Editing a minibinder against a bacterial ABC transporter subunit

Our target is the ATP-binding protein of a bacterial ABC transporter, with this sequence: MEALAAARREAARFAKRVRGGLRRHARPSPSSQAAPPTAGAPLLSLSGVGKRYAVGPVQTQVLKGVDLDVKAGDLLSIMGESGSGKSTLLNIMGLLDRPTEGAMRVAGRDVSAMNDDELSDTRNLSIGFVFQAFRLLPRMTASENVALPLTYRGIDRMQALERAQAMLKKVAMGERVDHRPDQLSGGQQQRVAIARALVTSPALLLADEPTGALDPNTGREIMQLFHELNAVEGIAVVIITHDREVARQCVHNAELVEGRITRTAAPTAVAPASTEADQQAAG

We start from an 87-residue minibinder: MTLEEEKKDFLKDMKEDKEGMREHFKNFEKLFEKAMKNSKTPEEKREVFEERREYYEEMRELRREMKEFKEEFMSSIDRELRRERRR

A model of the two together, with the target as the first chain:
Amino acid sequence: MEALAAARREAARFAKRVRGGLRRHARPSPSSQAAPPTAGAPLLSLSGVGKRYAVGPVQTQVLKGVDLDVKAGDLLSIMGESGSGKSTLLNIMGLLDRPTEGAMRVAGRDVSAMNDDELSDTRNLSIGFVFQAFRLLPRMTASENVALPLTYRGIDRMQALERAQAMLKKVAMGERVDHRPDQLSGGQQQRVAIARALVTSPALLLADEPTGALDPNTGREIMQLFHELNAVEGIAVVIITHDREVARQCVHNAELVEGRITRTAAPTAVAPASTEADQQAAG
Amino acid sequence: MTLEEEKKDFLKDMKEDKEGMREHFKNFEKLFEKAMKNSKTPEEKREVFEERREYYEEMRELRREMKEFKEEFMSSIDRELRRERRR
């Protein structure tokens, strides 16, 4: 505890130096820039979002009026059990599907006003995906898997591979750029998948059970990588999970129950409820 | 110093600051793991998690300030550079 508190104080001194350095670069500074920065439009905003699936005469409502904002730089967990609507919510947030009801905005733009090409372009530029099953192409190397989103945009193959290799270095995979998925551990495959999600420089990562197929130690390493990306690079991260330990590590938490979302309490909600032992100091 | 030199100097400083943030983050995470291993009670673990959460919120705020400053700086200096080229 003492060493950790000291590290926080050192980080505060570092932050003070960074802020001072920014002032050195101030351009005609004055009062027009003194207005406190308010959080701009949310990166992603869902207002009353509903989703129905109709197969013949049967209609199933999976999402039932979801309200959710994701701001730039957020680190958010969404907890949900099987059957809660997690997959449907993920697809809508990822611009892979449209809501049936309600409104959704991405960087202030209403999704209902986008045609399919605009929606696809927005998805490819704004959102990186990370999946429990990794979804790497087994016949491609790590570099080739990471380069795919750039190649699909028409970027020159050599340039795409160069950028992919740079991203692999950022996720500690620089020495395995030529490995194929069957030569990589699950954690290494997930680092490649994260690099692929990042190669387009998205503002948002959507991670679906990103540690669910990993052993606890490896899962912790992947969570540390998400935390670094969020804290240092400022990428918004939304982790959809059923694991309370993963949710505890996030700054904001929400819970999806039977198609409805609620914001939950701070991560300490999982701590033992028996704090009464401290309050019952001997009578 | 020219506008182009000023822009280059700013971007260099931003890069160095981001690298410093990464180093501080790595050091903090090592100490967090050590503190978790040394924690024996649920209450001790809870305190360690709270220190980590507060650290992340502080770093997120710094990152937001850096991003907003960069956006304002780049908007201003790019506008001046375009004006300079039209002369």

Every structure and binding effect described here is computed, and nothing has been measured.

The binder lays two helices across two regions of the target. Along the target's N-terminal helix, binder F28 meets L4, A7 and R8, while binder L62 meets A15, V18 and R19. On a second stretch, binder F25 rests against H227, E228, A231 and V232. Salt bridges surround these contacts. Each variant is made from the baseline, the best design up to that point, and compared with it.

What happens if we combine F to Y at position 25, F to A at position 28 and E to L at position 54? F25 and F28 make the contacts just described, and E54 forms a salt bridge with target R8. Predicted affinity is lower, and the baseline stays. The variant has no reliably modelled placement, so its contacts cannot be read. Losing a large ring and a charge pair could both be costly, but we cannot single out an edit.

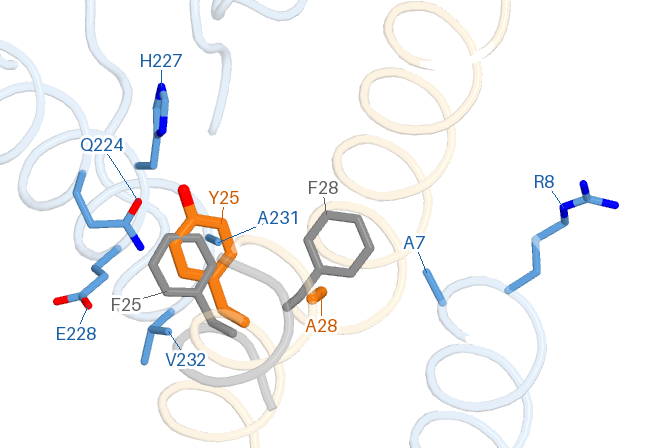
F to Y at position 25 and F to A at position 28 near target A7, R8, H227 and V232, with old side chains gray, new ones orange and target residues blue. Here and below, any dashes link polar atoms that lie close in one sampled model; some don't hold up in repeat predictions, and the text doesn't count them.

How does R to Y at position 60 fare? The arginine lies against target G73 and pairs with D74. The variant is set aside with lower predicted affinity. Tyrosine keeps the G73 contact and hydrogen-bonds to the backbone of target A72, but the salt bridge goes, as does binder I77's contact with target R27. The new hydrogen bond probably does not repay those losses.

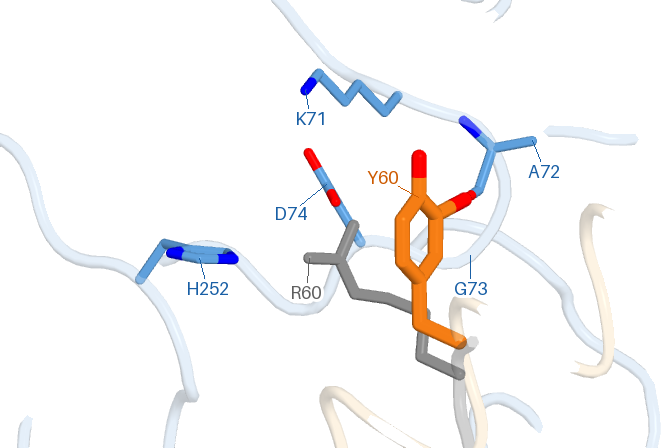
R to Y at position 60, with target A72, G73 and D74.

Binder E43 sits near target D278, another negative charge, so what does E to N at position 43 do? Predicted affinity is about the same, and the edit is not kept. Asparagine finds no lasting partner, and binder D9 loses its salt bridge to target R24. Any repulsion removed may have been weak.

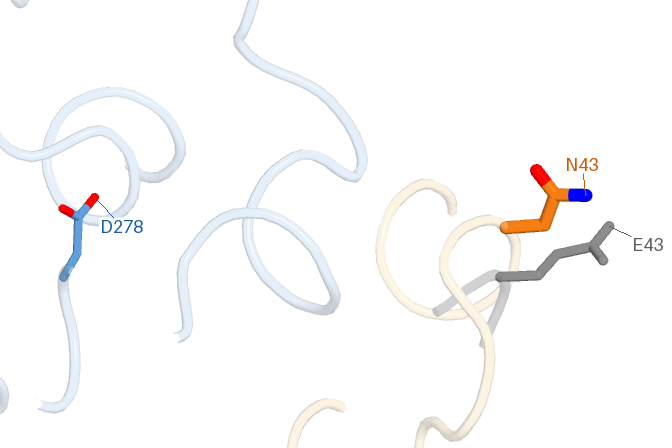
E to N at position 43, with target D278.

And E to D at position 43, which shortens the side chain near target D278 but keeps its charge? Again predicted affinity hardly moves, and the baseline stands. Aspartate also makes no persistent contact. Together, these variants suggest that position 43 contributes little.

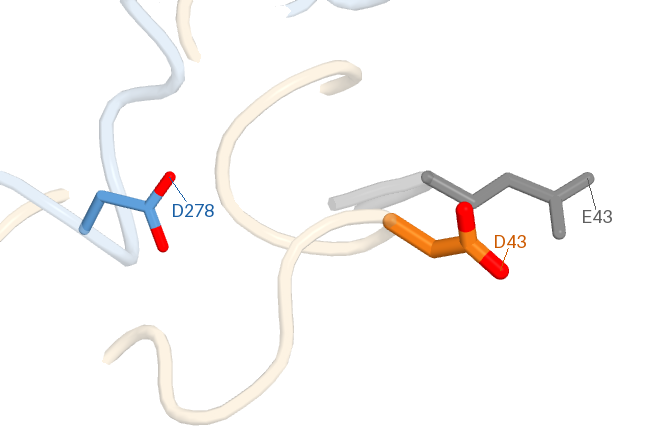
E to D at position 43, beside target D278.

What about A to M at position 35, where alanine only grazes target M1 and L4? Predicted affinity is higher, and this variant becomes the baseline. Methionine settles against target A3 and L4. Nearby, binder F28 shifts from target L4 and R8 to E10 and A11, and binder H24 trades E10 for A11. A longer nonpolar side chain likely covers greasy surface that alanine can scarcely reach.

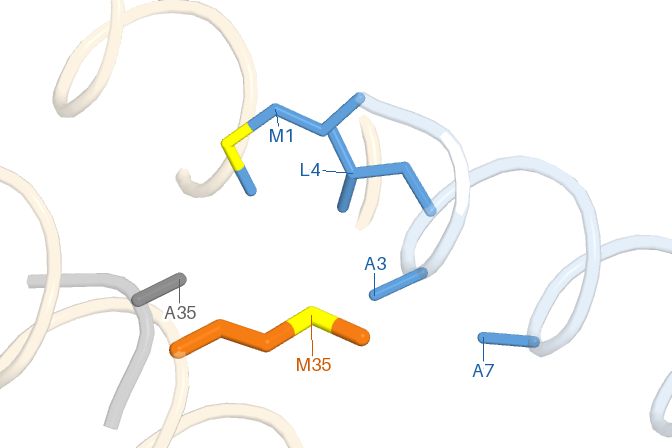
A to M at position 35, with target M1, A3, L4 and A7.

Suppose we reverse a charge, with E to R at position 33? In the current baseline, this glutamate pairs with target R220 and hydrogen-bonds to Q224. The reversal gives lower predicted affinity and is dropped. Arginine keeps the Q224 bond but loses the salt bridge, and other contacts rearrange, with binder F28 leaving target E10 and A11. A positive charge is plausibly a poor neighbour for target R220.

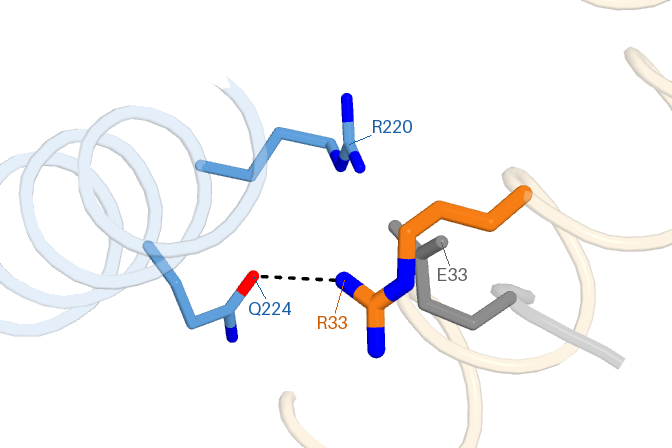
E to R at position 33, with target R220 and Q224.

What follows from R to K at position 22, L to V at position 62 and F to V at position 69 together? Binder R22 pairs with target E233 and lies near K170. L62 covers target F14, A15, V18 and R19, and F69 covers L22 and H25. Predicted affinity is far lower, so none is kept. No dependable bound arrangement emerges. The smaller valines may leave gaps along the target's N-terminal helix, though the lysine could share the blame.

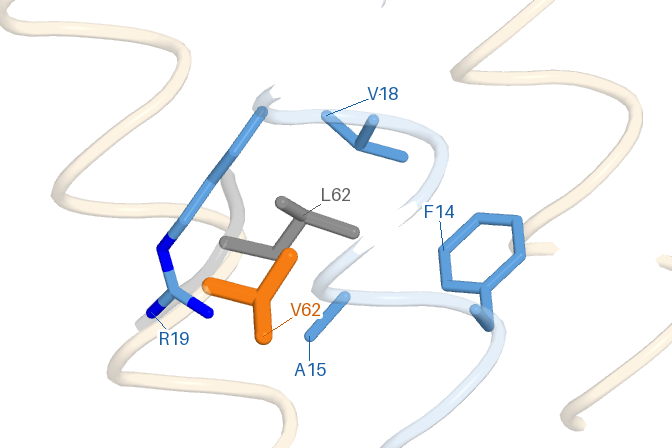
L to V at position 62, with target F14, A15, V18 and R19.

Binder F49 leans against target R248, so where does F to E at position 49 take us? It takes us to higher predicted affinity and a new baseline. We might expect a salt bridge with R248, yet glutamate holds no consistent contact with the target. The contacts do not explain the gain, although a polar side chain may simply suit an exposed position better.

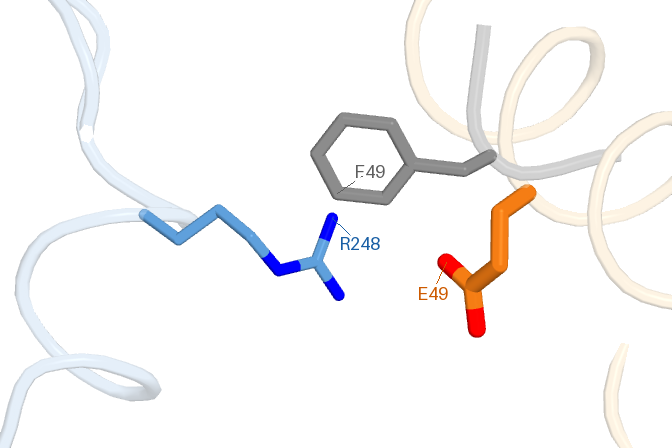
F to E at position 49, with target R248.

What is the effect of Y to H at position 56, where tyrosine rests on target H227? Predicted affinity falls a long way, and tyrosine stays. Histidine only brushes H227, while binder M59 gains a contact with target F14. The larger ring probably supplies reach and close packing that histidine cannot.

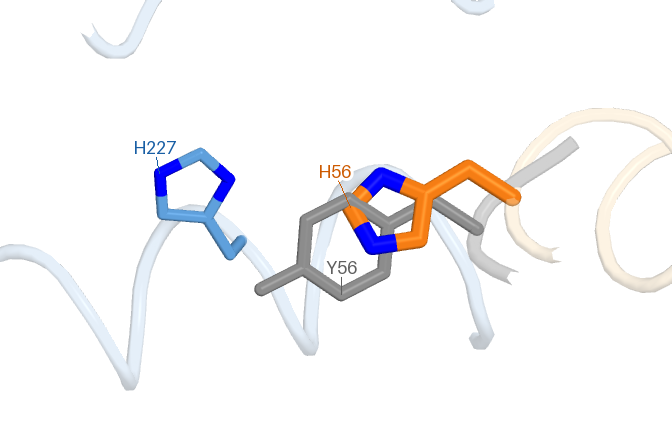
Y to H at position 56, with target H227.

How do E to A at position 51, R to N at position 63 and I to N at position 77 work together? Binder E51 touches target L4 and pairs with R8, R63 lies along target V232, E233 and G234, and I77 touches target R27. The combination has higher predicted affinity, and all three edits enter the baseline.

Each new side chain makes only glancing contact. Elsewhere, binder K18 gains a hydrogen bond to the backbone of target V232 and binder M59 meets target F14, while a few contacts vanish, including binder E80's salt bridge to target R27. Smaller side chains may let the helices settle differently, but no edit can claim the credit alone.

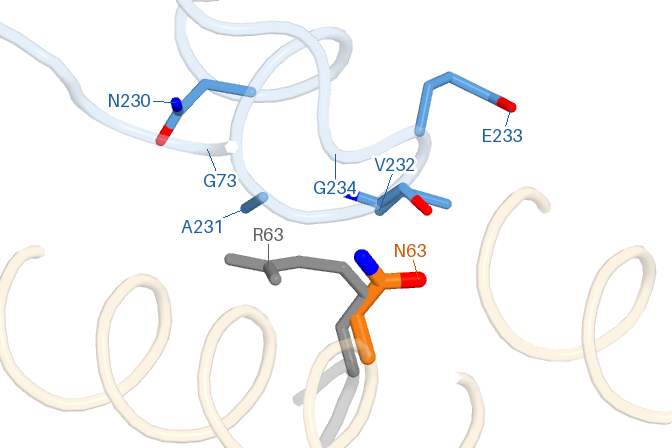
R to N at position 63, with target A231, V232, E233 and G234.

Does E to Q at position 50 matter, given that the glutamate skims target R8? Predicted affinity is essentially unchanged, and we keep the baseline. Glutamine skims R8 just as lightly, so the charge here seems to count for little.

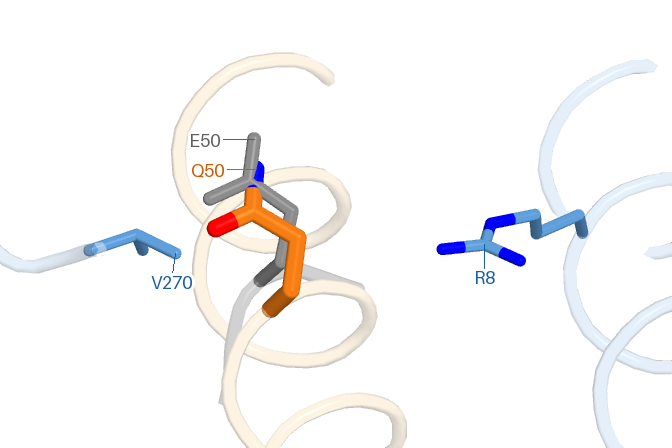
E to Q at position 50, with target R8 and V270.

What of N to D at position 63, where asparagine lightly touches target A231 through G234? This edit makes predicted affinity far lower and is rejected. The binder can no longer be placed with confidence. Aspartate is nearly the same size as asparagine, so charge is the likely cause: it would face target E233 and nearby backbone oxygens, where positive arginine and neutral asparagine are both accommodated. Even a light contact can restrict which side chains fit.

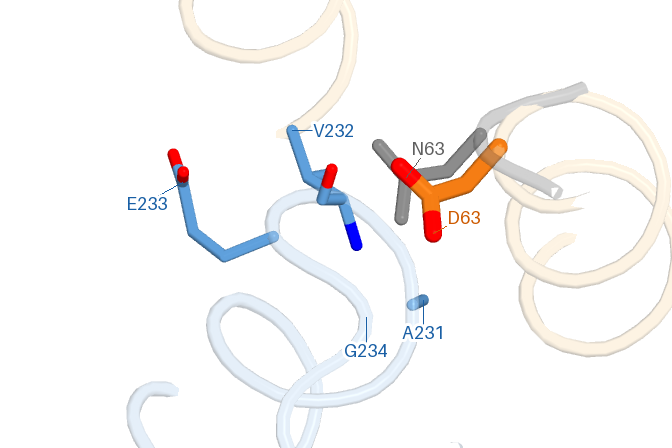
N to D at position 63, with target A231 through G234.

How does M to E at position 35 compare, where methionine covers target A3 and L4? Lower predicted affinity leaves methionine in place. Glutamate reaches the same residues, but probably pays for bringing a charge against nonpolar surface. Taken with the original alanine, this suggests that the site rewards both length and hydrophobicity.

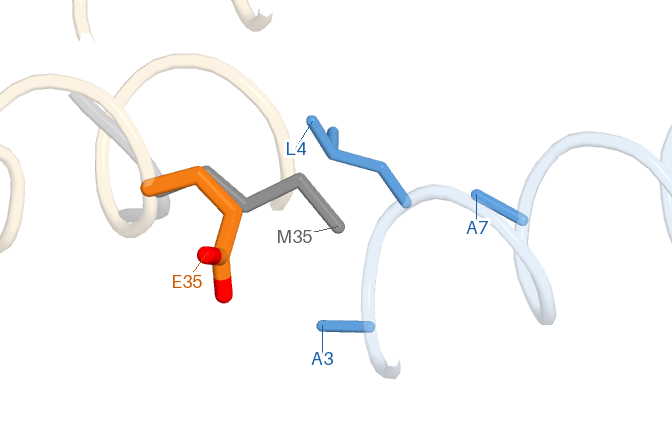
M to E at position 35, with target A3, L4 and A7.

Binder K26 forms a salt bridge with target E228, so what changes with K to R at position 26? Predicted affinity stays about level, and lysine is retained. Arginine preserves the bridge, lies against E228 and hydrogen-bonds to the backbone of target K170. Binder N63 gains contact with target V232, while binder D17 loses V18. Either positive residue appears to serve, and an added hydrogen bond need not help overall.

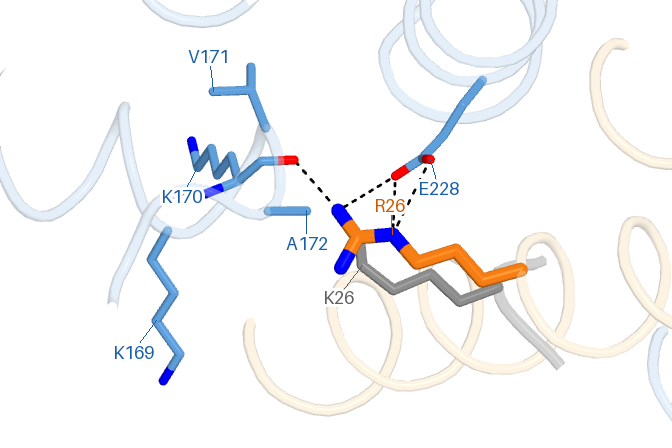
K to R at position 26, with target K170 and E228.

What does E to N at position 47 bring, where glutamate just grazes target M1, L4 and R8? There is no clear change in predicted affinity, and the baseline holds. Asparagine grazes the same residues, as we might expect at the fringe of an interface.

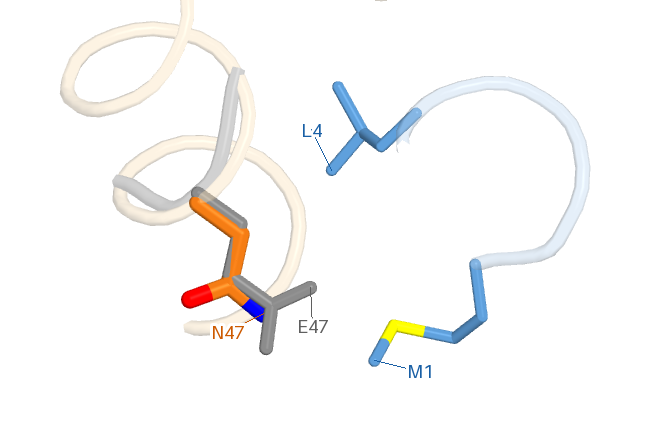
E to N at position 47, with target M1 and L4.

And what about H to R at position 24, where the binder's histidine sits against target F14? Predicted affinity comes out lower, so histidine remains. Arginine keeps F14 and forms a salt bridge with target E10, but also approaches the positive target R17. Binder F28 loses target E10, M59 loses F14, and contacts shift around L31 and M35. Repulsion and disturbed packing may outweigh the new bridge.

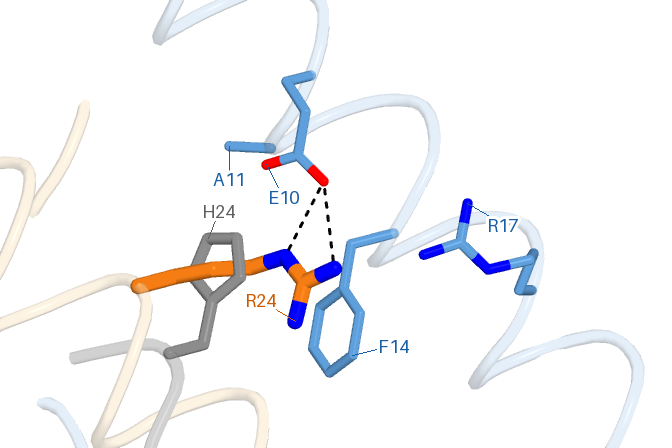
H to R at position 24, with target E10, F14 and R17.

The best design overall carries A to M at position 35, F to E at position 49, E to A at position 51, R to N at position 63 and I to N at position 77. Its predicted affinity is far higher than the starting design's, and its interface is modelled with confidence. Its sequence is: MTLEEEKKDFLKDMKEDKEGMREHFKNFEKLFEKMMKNSKTPEEKREVEEARREYYEEMRELNREMKEFKEEFMSSNDRELRRERRR

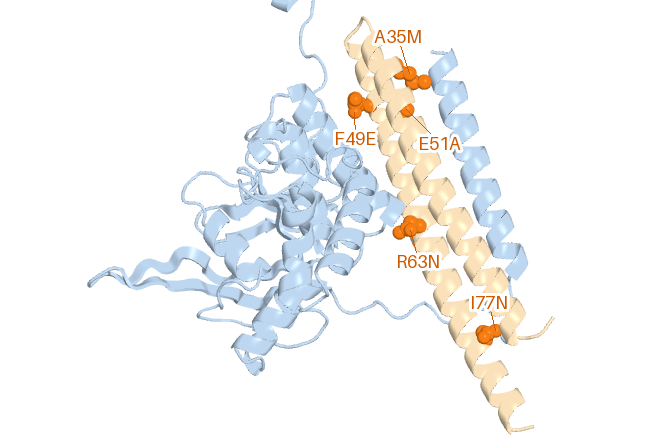
The final complex, with the target pale blue, the binder pale orange and side chains that differ from the start as orange spheres.

So what does this target want? The predictions favor broad, largely nonpolar coverage of its N-terminal helix. Binder M35 covers target A3 and L4, F28 covers A7 and A11, and M21, H24, M59 and L62 gather around F14. Binder M66, F69 and F73 continue the cover from target V18 to R27. On the second stretch, the predictions favor a large aromatic side chain at binder position 56 against target H227, which binder F25 also meets. Support is most direct for M35 and Y56; the other roles rest on modelled contacts or combined edits.

Around this core, the predictions favor an acid at binder position 33 near target R220 and Q224, a positive residue at 26 facing E228, and arginine over tyrosine at 60. Glutamate does better than phenylalanine at 49, while 43, 47 and 50 tolerate the polar swaps tried. They disfavor an acid at 35 or 63, arginine at 24 or 33, histidine at 56, and combinations that shrink the large nonpolar residues at 28, 62 and 69.